Biochemist: Which surface of the target does the binder cover? The target is a DUF7662 domain-containing protein from Geodermatophilaceae, possibly a single domain of it, and the binder is a nanobody.

Target sequence: MSKYDPLEQWLRDPRRGDEATLGFADVEELLGASLPASAGRHRAWWANDPTHVHARAWLHAGWVVDAVDQRSLRVRFRRAA

Starting nanobody, numbered sequentially along the chain: QVQLQESGGGLVQAGGSLRLSCAASGRTFSIDVMGWFRQAPGKEREFVAAIFLDVGVPNYADSVKGRFTISRDNAKNTVYLQMNSLKPEDTAVYYCAAVDSDSDTDDNTYWGQGTQVTVSS

Here is the predicted structure of the unmutated complex.
Amino acid sequence: MSKYDPLEQWLRDPRRGDEATLGFADVEELLGASLPASAGRHRAWWANDPTHVHARAWLHAGWVVDAVDQRSLRVRFRRAA
Amino acid sequence: QVQLQESGGGLVQAGGSLRLSCAASGRTFSIDVMGWFRQAPGKEREFVAAIFLDVGVPNYADSVKGRFTISRDNAKNTVYLQMNSLKPEDTAVYYCAAVDSDSDTDDNTYWGQGTQVTVSS
């Protein structure tokens, strides 16, 4: 069980369209926990790299991160084609 | 304890194809993800492709999408990387990676020894 499981379950909802843009605060609300400082400081934290536990959550759900804006604190997920 | 055995690297002309294989052995029950990274001289290791073994969902770096295909044979604990339309910039050492599902962190990744892929023009 990963702290990121709630994000995976949210993305797995079949009624969700092909794109989802969330603020970091929205992600934190889903998780019930704060994101690590690296999410705000390092674009690489959001890489679609399955060796990262957090990336496995969205990748396993069939989604990718396709944009992140660390100034506005927003992330965009897209269904992997 | 997981051991990864890569094969299939070599020298190929631009536009050609290669097929890499990686077989996992040892305590493989908890391996969720297998895939490939590559490292060219003077560059950082970069993600190429991976597949979730339970659902068969593949993920690809943008630079290889449409040219490379990852697949799995769970009965053999093996993944394959079919590399088509190869370019000189694909030249690198390719490393197999396997990720342990029992970890809630980033640190339970096993790595192969690497296999050289060289694409000549």
């Amino acid at each position: 069980m990963s702290k990121y499981d709630p994000l995976e379950q949210w993305l797995r909802d079949p009624r969700r369209g092909d794109e989802a843009t969330l603020g970091f605060a929205d992600v934190e609300e889903l998780l019930g926990a704060s994101l690590p400082a690296s999410a705000g400081r390092h674009r690489a934290w959001w890489a679609n790299d399955p060796t990262h536990v957090h990336a496995r959550a969205w990748l396993h759900a069939g989604w990718v991160v396709d944009a992140v804006d660390q100034r506005s604190l927003r992330v965009r997920f897209r269904r992997a084609a | 304890q997981v051991q990864l055995q890569e094969s299939g690297g070599g020298l190929v002309q631009a536009g050609g194809s290669l097929r890499l294989s990686c077989a996992a052995s040892g305590r493989t029950f908890s391996i969720d993800v297998m895939g490939w990274f590559r490292q060219a001289p003077g560059k950082e290791r970069e993600f190429v492709a991976a597949i979730f073994l339970d659902v068969g969902v593949p993920n690809y770096a943008d630079s290889v999408k449409g040219r490379f295909t990852i697949s799995r044979d769970n009965a053999k604990n093996t993944v394959y990387l079919q590399m088509n339309s190869l370019k000189p910039e694909d030249t690198a050492v390719y490393y197999c990676a396997a990720v342990d599902s029992d970890s809630d962190t980033d640190d339970n990744t096993y790595w192969g020894q690497g296999t050289q892929v060289t694409v000549s023009s």

Structural biologist: It covers a loop carrying the target's Asp49, Pro50 and Thr51, and a helix carrying Arg56, Leu59 and His60. The binder's CDR2 faces the helix, framework residues meet the loop, and CDR3 touches both. All structures and effects on binding here are inferred by computation, not observed.

Biochemist: The first candidate changes the binder's aspartate 104 to methionine. What happens?

Structural biologist: Asp104, in CDR3, grazes the target's Met1, Ser2, Lys3 and Val53. Predicted binding is reduced, and the binder can no longer be placed reliably. Such light contacts don't explain the loss.

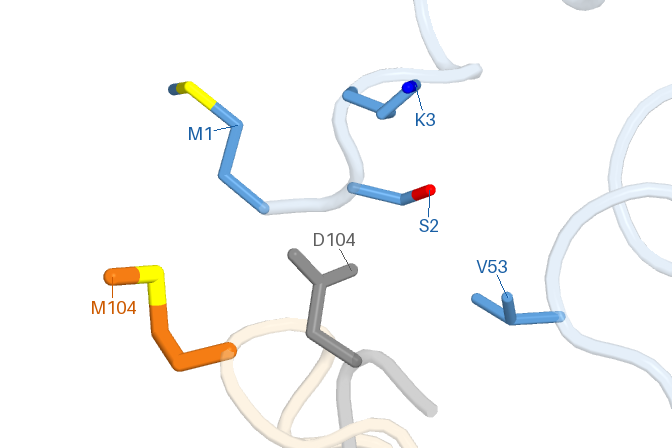
Aspartate 104 to methionine beside the target's Met1, Ser2, Lys3 and Val53, with the old side chain gray, the new one orange and target residues blue. Only one of the repeated predictions is pictured each time, with dashes for its possible hydrogen bonds; a bond that most other predictions lack is treated as absent in the text.

Biochemist: What about aspartate 54 to glutamate, valine 57 to glutamine, valine 99 to leucine and threonine 105 to arginine, together?

Structural biologist: In CDR2, Asp54 hydrogen-bonds to the target's His60, and Val57 brushes Leu59 and Gly62. In CDR3, Val99 rests against Thr51 and Arg56, while Thr105 skims Val53 and Arg56. The set is predicted to diminish binding, leaving the pose uncertain. Every replacement is larger, so crowding is plausible, but no single edit can be blamed.

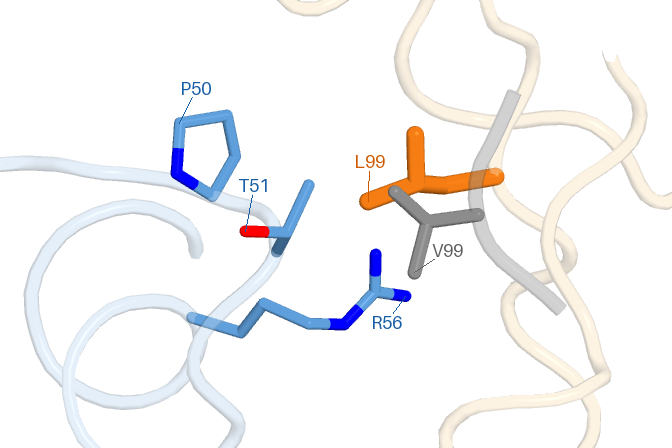
Valine 99 to leucine, with the target's Pro50, Thr51 and Arg56.

Biochemist: And aspartate 32 to leucine?

Structural biologist: Asp32, in CDR1, has no lasting contact with the target. Predicted binding is improved, and this becomes the best design so far. Leu32 lightly touches the target's Arg56 and His60, perhaps adding a little nonpolar cover at the edge of the helix.

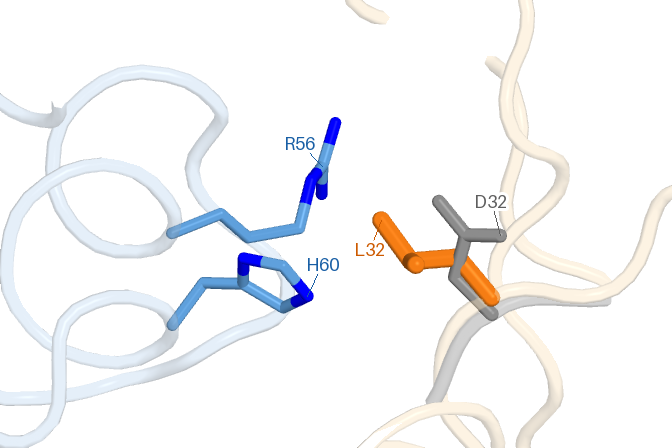
Aspartate 32 to leucine, near the target's Arg56 and His60.

Biochemist: From there, take leucine 32 to glutamine, phenylalanine 52 to tyrosine, valine 99 to tryptophan and serine 103 to arginine.

Structural biologist: Phe52, in CDR2, nestles against the target's Arg56, Leu59 and His60. Leu32 and Val99 touch the residues just described, and Ser103 in CDR3 has no steady partner. Predicted binding is sharply reduced, with no dependable pose. Added bulk at 52 or 99 could be responsible, though this candidate can't separate the edits.

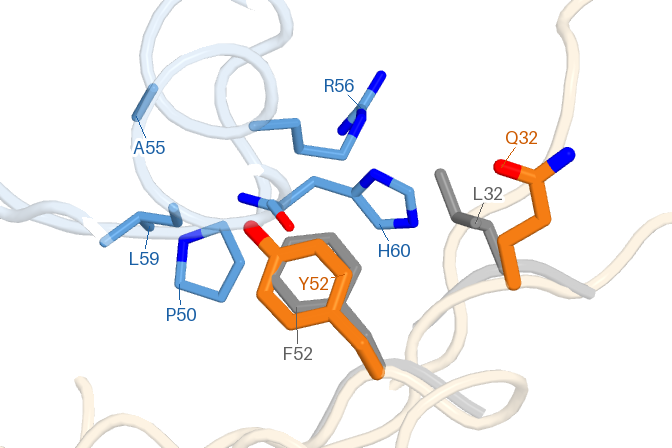
Phenylalanine 52 to tyrosine and leucine 32 to glutamine, laid onto the earlier pose beside the target's Arg56, Leu59 and His60.

Biochemist: What does phenylalanine 52 to tyrosine do alone?

Structural biologist: It alters only the ring lying against those three helix residues. Even so, it is predicted to diminish binding greatly, and the placement becomes unclear. Tyrosine adds just a hydroxyl, so I infer a snug site with no room or partner for it.

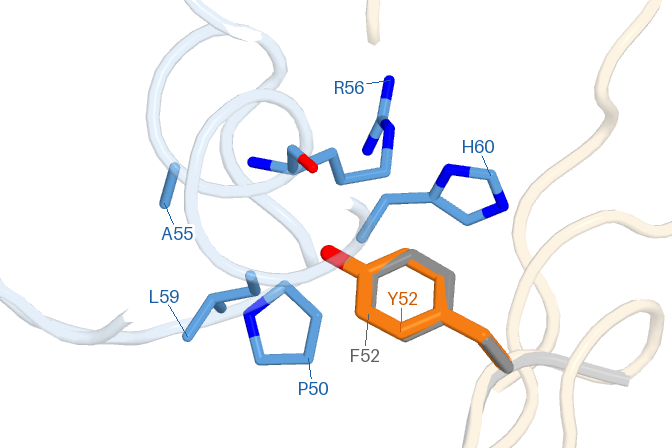
Phenylalanine 52 to tyrosine, laid onto the earlier pose with the target's Pro50, Ala55, Arg56, Leu59 and His60.

Biochemist: Suppose phenylalanine 52 to tyrosine comes with aspartate 54 to asparagine, valine 55 to aspartate and serine 103 to tyrosine.

Structural biologist: Phe52, Asp54 and, faintly, Val55 all meet the target's His60, while Ser103 is free. Again predicted binding is greatly reduced, without a trustworthy pose. Tyr52 alone could account for that, and the other edits don't rescue it.

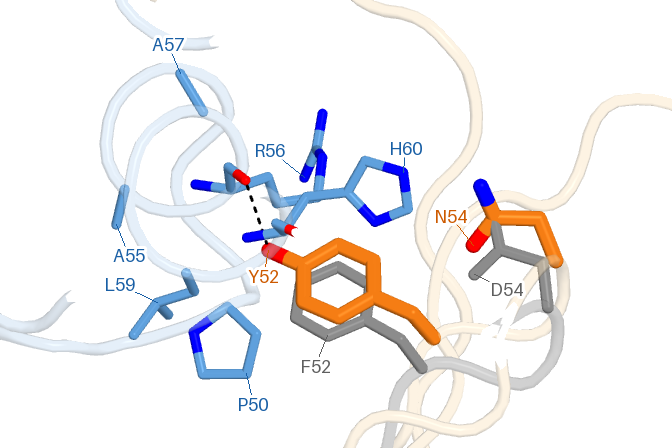
Phenylalanine 52 to tyrosine and aspartate 54 to asparagine, with the target's Arg56, Leu59 and His60.

Biochemist: How does asparagine 59 to histidine fare?

Structural biologist: The binder's Asn59, in CDR2, leans on the target's Leu59, which happens to share its number. Predicted binding is greatly improved, so His59 joins Leu32 in the best design so far. Histidine keeps the contact and adds a hydrogen bond to that leucine's backbone, while the binder's Thr109 now meets Thr51. The ring probably supplies both a packing surface and a well-placed nitrogen.

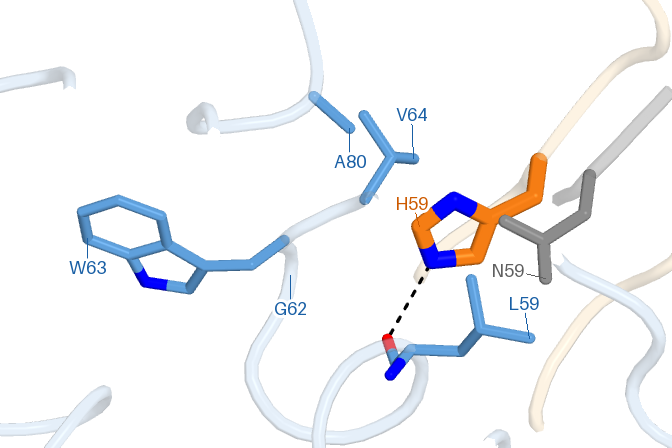
Asparagine 59 to histidine, among the target's Leu59, Gly62, Trp63, Val64 and Ala80.

Biochemist: Now consider phenylalanine 52 to methionine, aspartate 54 to tyrosine, aspartate 106 to threonine and threonine 109 to proline.

Structural biologist: Phe52 and Asp54 hold the target helix. In CDR3, Asp106 touches the target's His52 and hydrogen-bonds to the backbone of Val53, and Thr109 meets Thr51. This combination is predicted to diminish binding severely, and no clear arrangement emerges. Disturbing helix and loop contacts together may be too much.

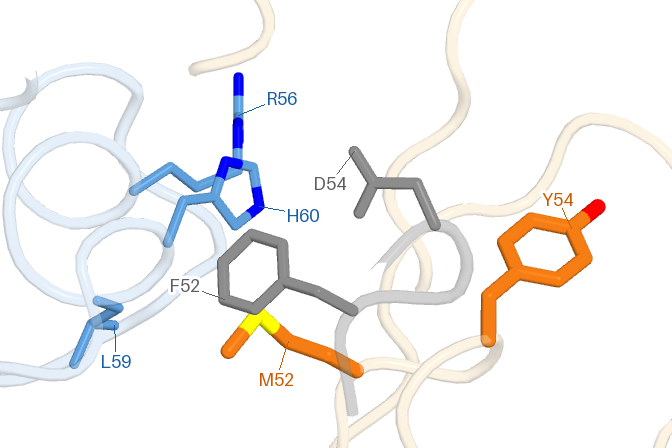
Phenylalanine 52 to methionine and aspartate 54 to tyrosine, facing the target's Arg56, Leu59 and His60.

Biochemist: And threonine 109 to asparagine by itself?

Structural biologist: Thr109 sits against the target's Thr51. Predicted binding is much reduced. Asn109 finds no steady partner, and the binder's Val55 loses touch with His60. Threonine's branched shape may help set the CDR3 conformation, though the contacts don't establish that.

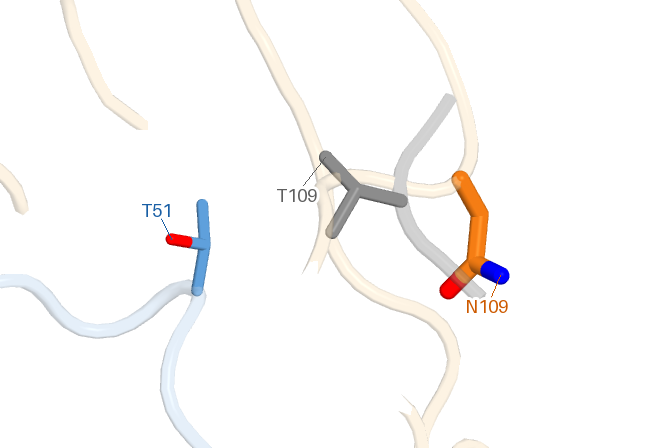
Threonine 109 to asparagine, next to the target's Thr51.

Biochemist: What about phenylalanine 29 to serine?

Structural biologist: Phe29, in CDR1, stays clear of the target. Predicted binding is essentially unchanged, and the edit isn't kept. Serine makes no contact either. Thr109 lets go of Thr51 here at no evident cost, so that contact alone hardly explains the previous result.

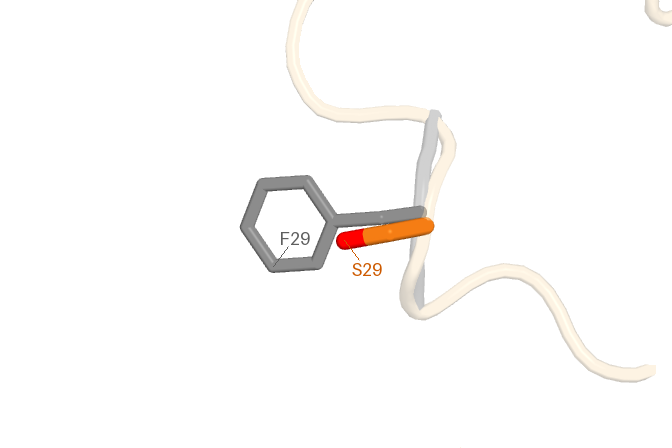
Phenylalanine 29 to serine, with no target residue close enough to draw.

Biochemist: How about phenylalanine 52 to tryptophan?

Structural biologist: This replaces the ring against the target's Arg56, Leu59 and His60. It is predicted to diminish binding steeply, with no reliable placement. Being aromatic is apparently not enough, and the larger ring probably doesn't fit.

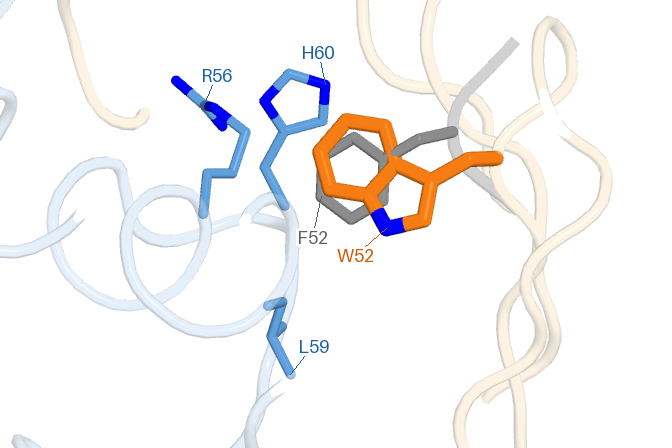
Phenylalanine 52 to tryptophan, against the target's Arg56, Leu59 and His60.

Biochemist: What if we change histidine 59 to valine?

Structural biologist: The binder's His59 contacts the target's Leu59 and bonds to its backbone. With valine, predicted binding is reduced. It still touches the leucine, but its side chain cannot hydrogen-bond, which likely matters. The binder's Val55 also slips off His60.

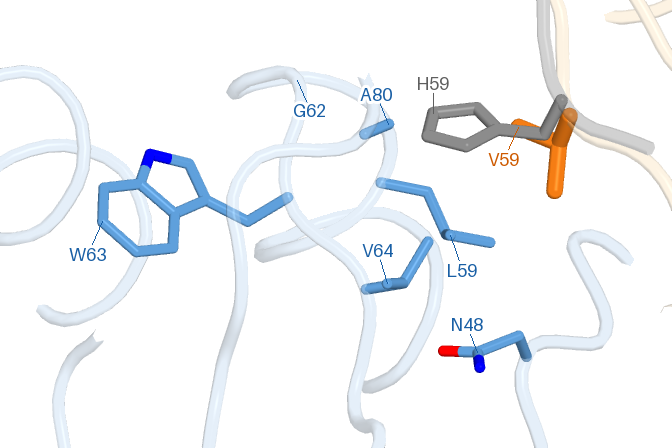
Histidine 59 to valine, with the target's Asn48, Leu59, Gly62, Trp63, Val64 and Ala80.

Biochemist: And histidine 59 to leucine?

Structural biologist: The same contact and bond are at stake, and predicted binding is strongly reduced. The new leucine meets the target's Leu59, but the hydrogen bond and Val55's contact with His60 are gone. Nonpolar bulk seems no substitute for histidine, though the contacts don't say why leucine fares worse than valine.

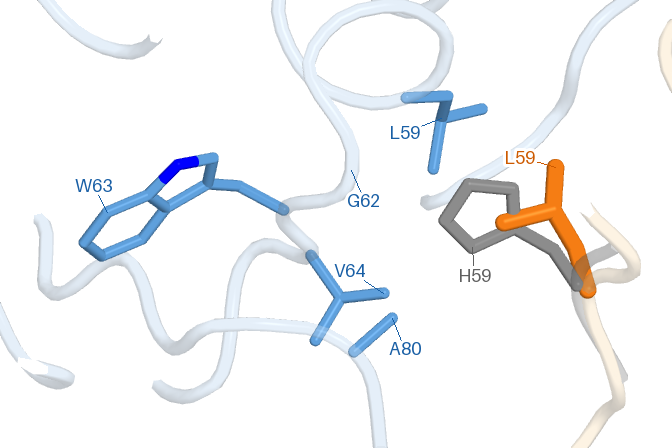
Histidine 59 to leucine, with the target's Leu59, Gly62, Trp63, Val64 and Ala80.

Biochemist: Take phenylalanine 52 to arginine, valine 57 to tryptophan, serine 103 to glycine and aspartate 106 to glycine.

Structural biologist: Phe52 lies on the target helix, and Val57 skims Leu59, His60 and Gly62. Ser103 now brushes Val53 and Arg56, while Asp106 holds His52 and Val53. The edits are predicted to diminish binding heavily, and the pose is unresolved. An arginine facing the target's Arg56 is one suspect among the four.

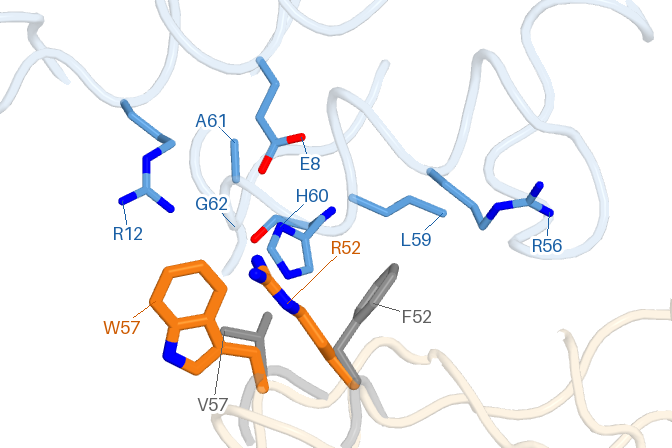
Phenylalanine 52 to arginine and valine 57 to tryptophan, laid onto the earlier pose near the target's Arg56, Leu59, His60 and Gly62.

Biochemist: What does aspartate 104 to glutamate do?

Structural biologist: Asp104 only grazes the target's Met1, Ser2 and Val53. Predicted binding stays about level, so the edit is left behind. Glu104 reaches Met1 and hydrogen-bonds to its backbone, while Thr109 loses Thr51. A bond to an exposed chain end may be worth little.

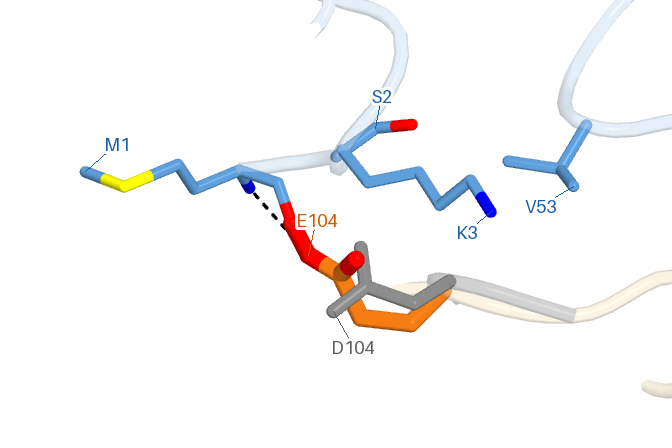
Aspartate 104 to glutamate, beside the target's Met1, Ser2, Lys3 and Val53.

Biochemist: And phenylalanine 52 to methionine, unaccompanied?

Structural biologist: Phe52 spans the target's Arg56, Leu59 and His60. Predicted binding is greatly reduced. The binder shifts, with Met52 touching Pro50, Leu59 and His60. Its Asp107 gains a salt bridge to Arg56, and Phe47 and His59 gain loop contacts. But His59 loses its hydrogen bond, Val99 leaves Arg56, and Asp106 leaves His52. A flexible chain probably can't hold the alignment that the flat ring sets.

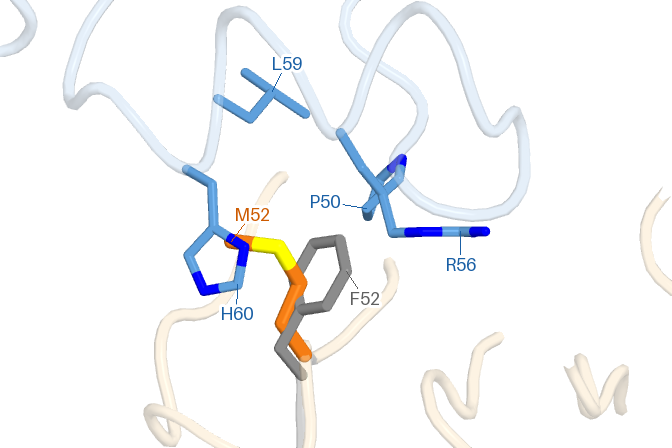
Phenylalanine 52 to methionine, with the old binder laid onto the new pose beside the target's Pro50, Arg56, Leu59 and His60.

Biochemist: What about phenylalanine 29 to serine, proline 58 to phenylalanine, serine 101 to glycine and aspartate 104 to glycine?

Structural biologist: Phe29, Pro58 in CDR2 and Ser101 in CDR3 have no steady target contacts, and Asp104 has only its glancing ones. The set is predicted to boost binding, and all four enter the best design so far. None of the new residues holds the target, and the binder's Ala50 and Asp106 lose their contacts with Pro50 and His52, respectively. The contacts don't explain the gain. The binder's loops may settle more easily, but no single edit earns the credit, and Ser29 alone was neutral.

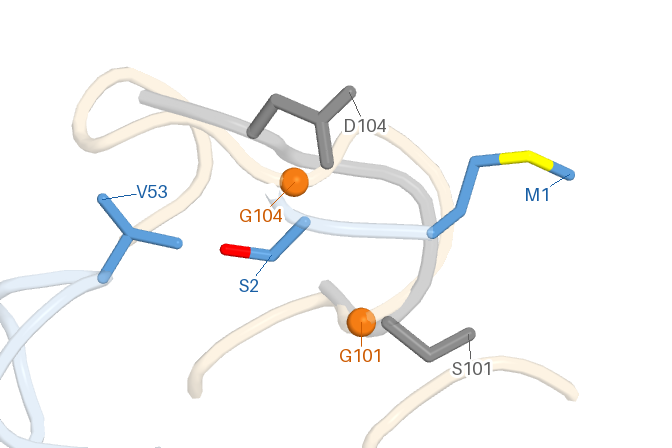
Aspartate 104 to glycine and serine 101 to glycine, near the target's Met1, Ser2 and Val53.

Biochemist: On that design, try phenylalanine 52, aspartate 54 and valine 99 each to threonine, with threonine 105 to aspartate.

Structural biologist: Phe52 and Asp54 grip the target helix, Val99 spans Thr51 and Arg56, and Thr105 has no steady contact. Predicted binding is drastically reduced, with no convincing pose. Losing the ring may be enough, but the edits' effects can't be separated.

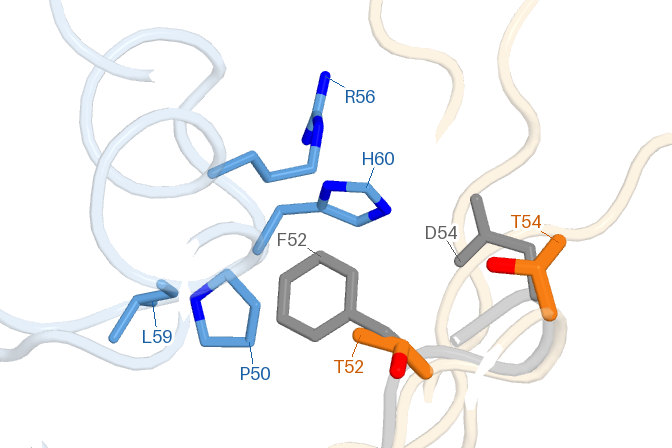
Phenylalanine 52 and aspartate 54 to threonine, laid onto the earlier pose with the target's Pro50, Arg56, Leu59 and His60.

Biochemist: And reverting histidine 59 to asparagine?

Structural biologist: The binder's His59 now touches the target's Gly62 as well as Leu59, and keeps its backbone bond. The reversal is predicted to diminish binding greatly. Asn59 retains only the leucine contact. Although asparagine can hydrogen-bond, it seems to lack the reach or geometry here.

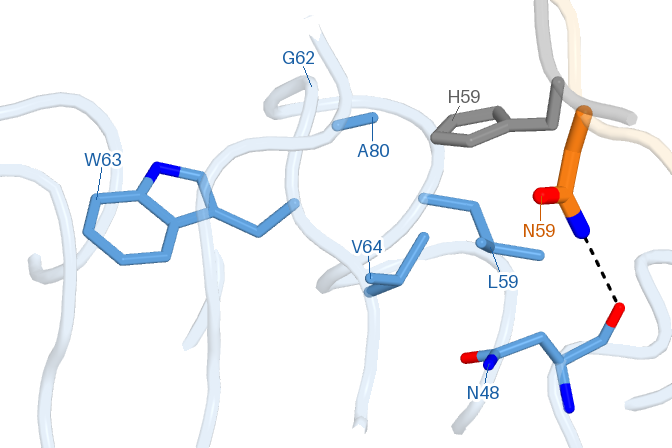
Histidine 59 to asparagine, with the target's Asn48, Leu59, Gly62, Trp63, Val64 and Ala80.

Biochemist: Which design comes out best overall?

Structural biologist: The one carrying Ser29, Leu32, Phe58, His59, Gly101 and Gly104. Its predicted binding is greatly improved over the start, and its interface is modelled with confidence.

Final sequence: QVQLQESGGGLVQAGGSLRLSCAASGRTSSILVMGWFRQAPGKEREFVAAIFLDVGVFHYADSVKGRFTISRDNAKNTVYLQMNSLKPEDTAVYYCAAVDGDSGTDDNTYWGQGTQVTVSS

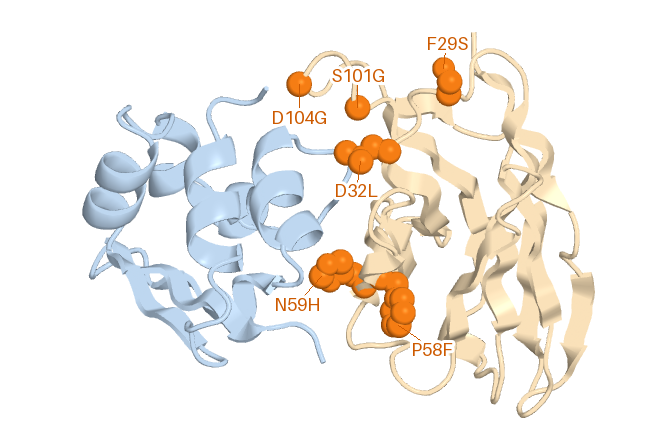
The whole final complex, with the target pale blue, the binder pale orange and side chains that differ from the start as orange spheres.

Biochemist: So what does this target want from a binder?

Structural biologist: Against the target helix, the predictions favor phenylalanine at binder position 52 and histidine at 59, bonded to the backbone of the target's Leu59. They also prefer leucine to aspartate at 32. Asp54 and Val55 meet the target's His60. Over the loop, the binder's Val33 and Phe47 cover Pro50, Phe37 covers Asp49 and Thr51, and Val99 and Trp111 meet Thr51. Those supporting positions were never edited singly, so their ideal side chains are less certain.

The predictions argue against tyrosine, tryptophan or methionine at 52, against valine, leucine or asparagine at 59, and against methionine at 104 or asparagine at 109. They favor preserving the close fit on the helix, since new contacts elsewhere don't make up for disturbing it.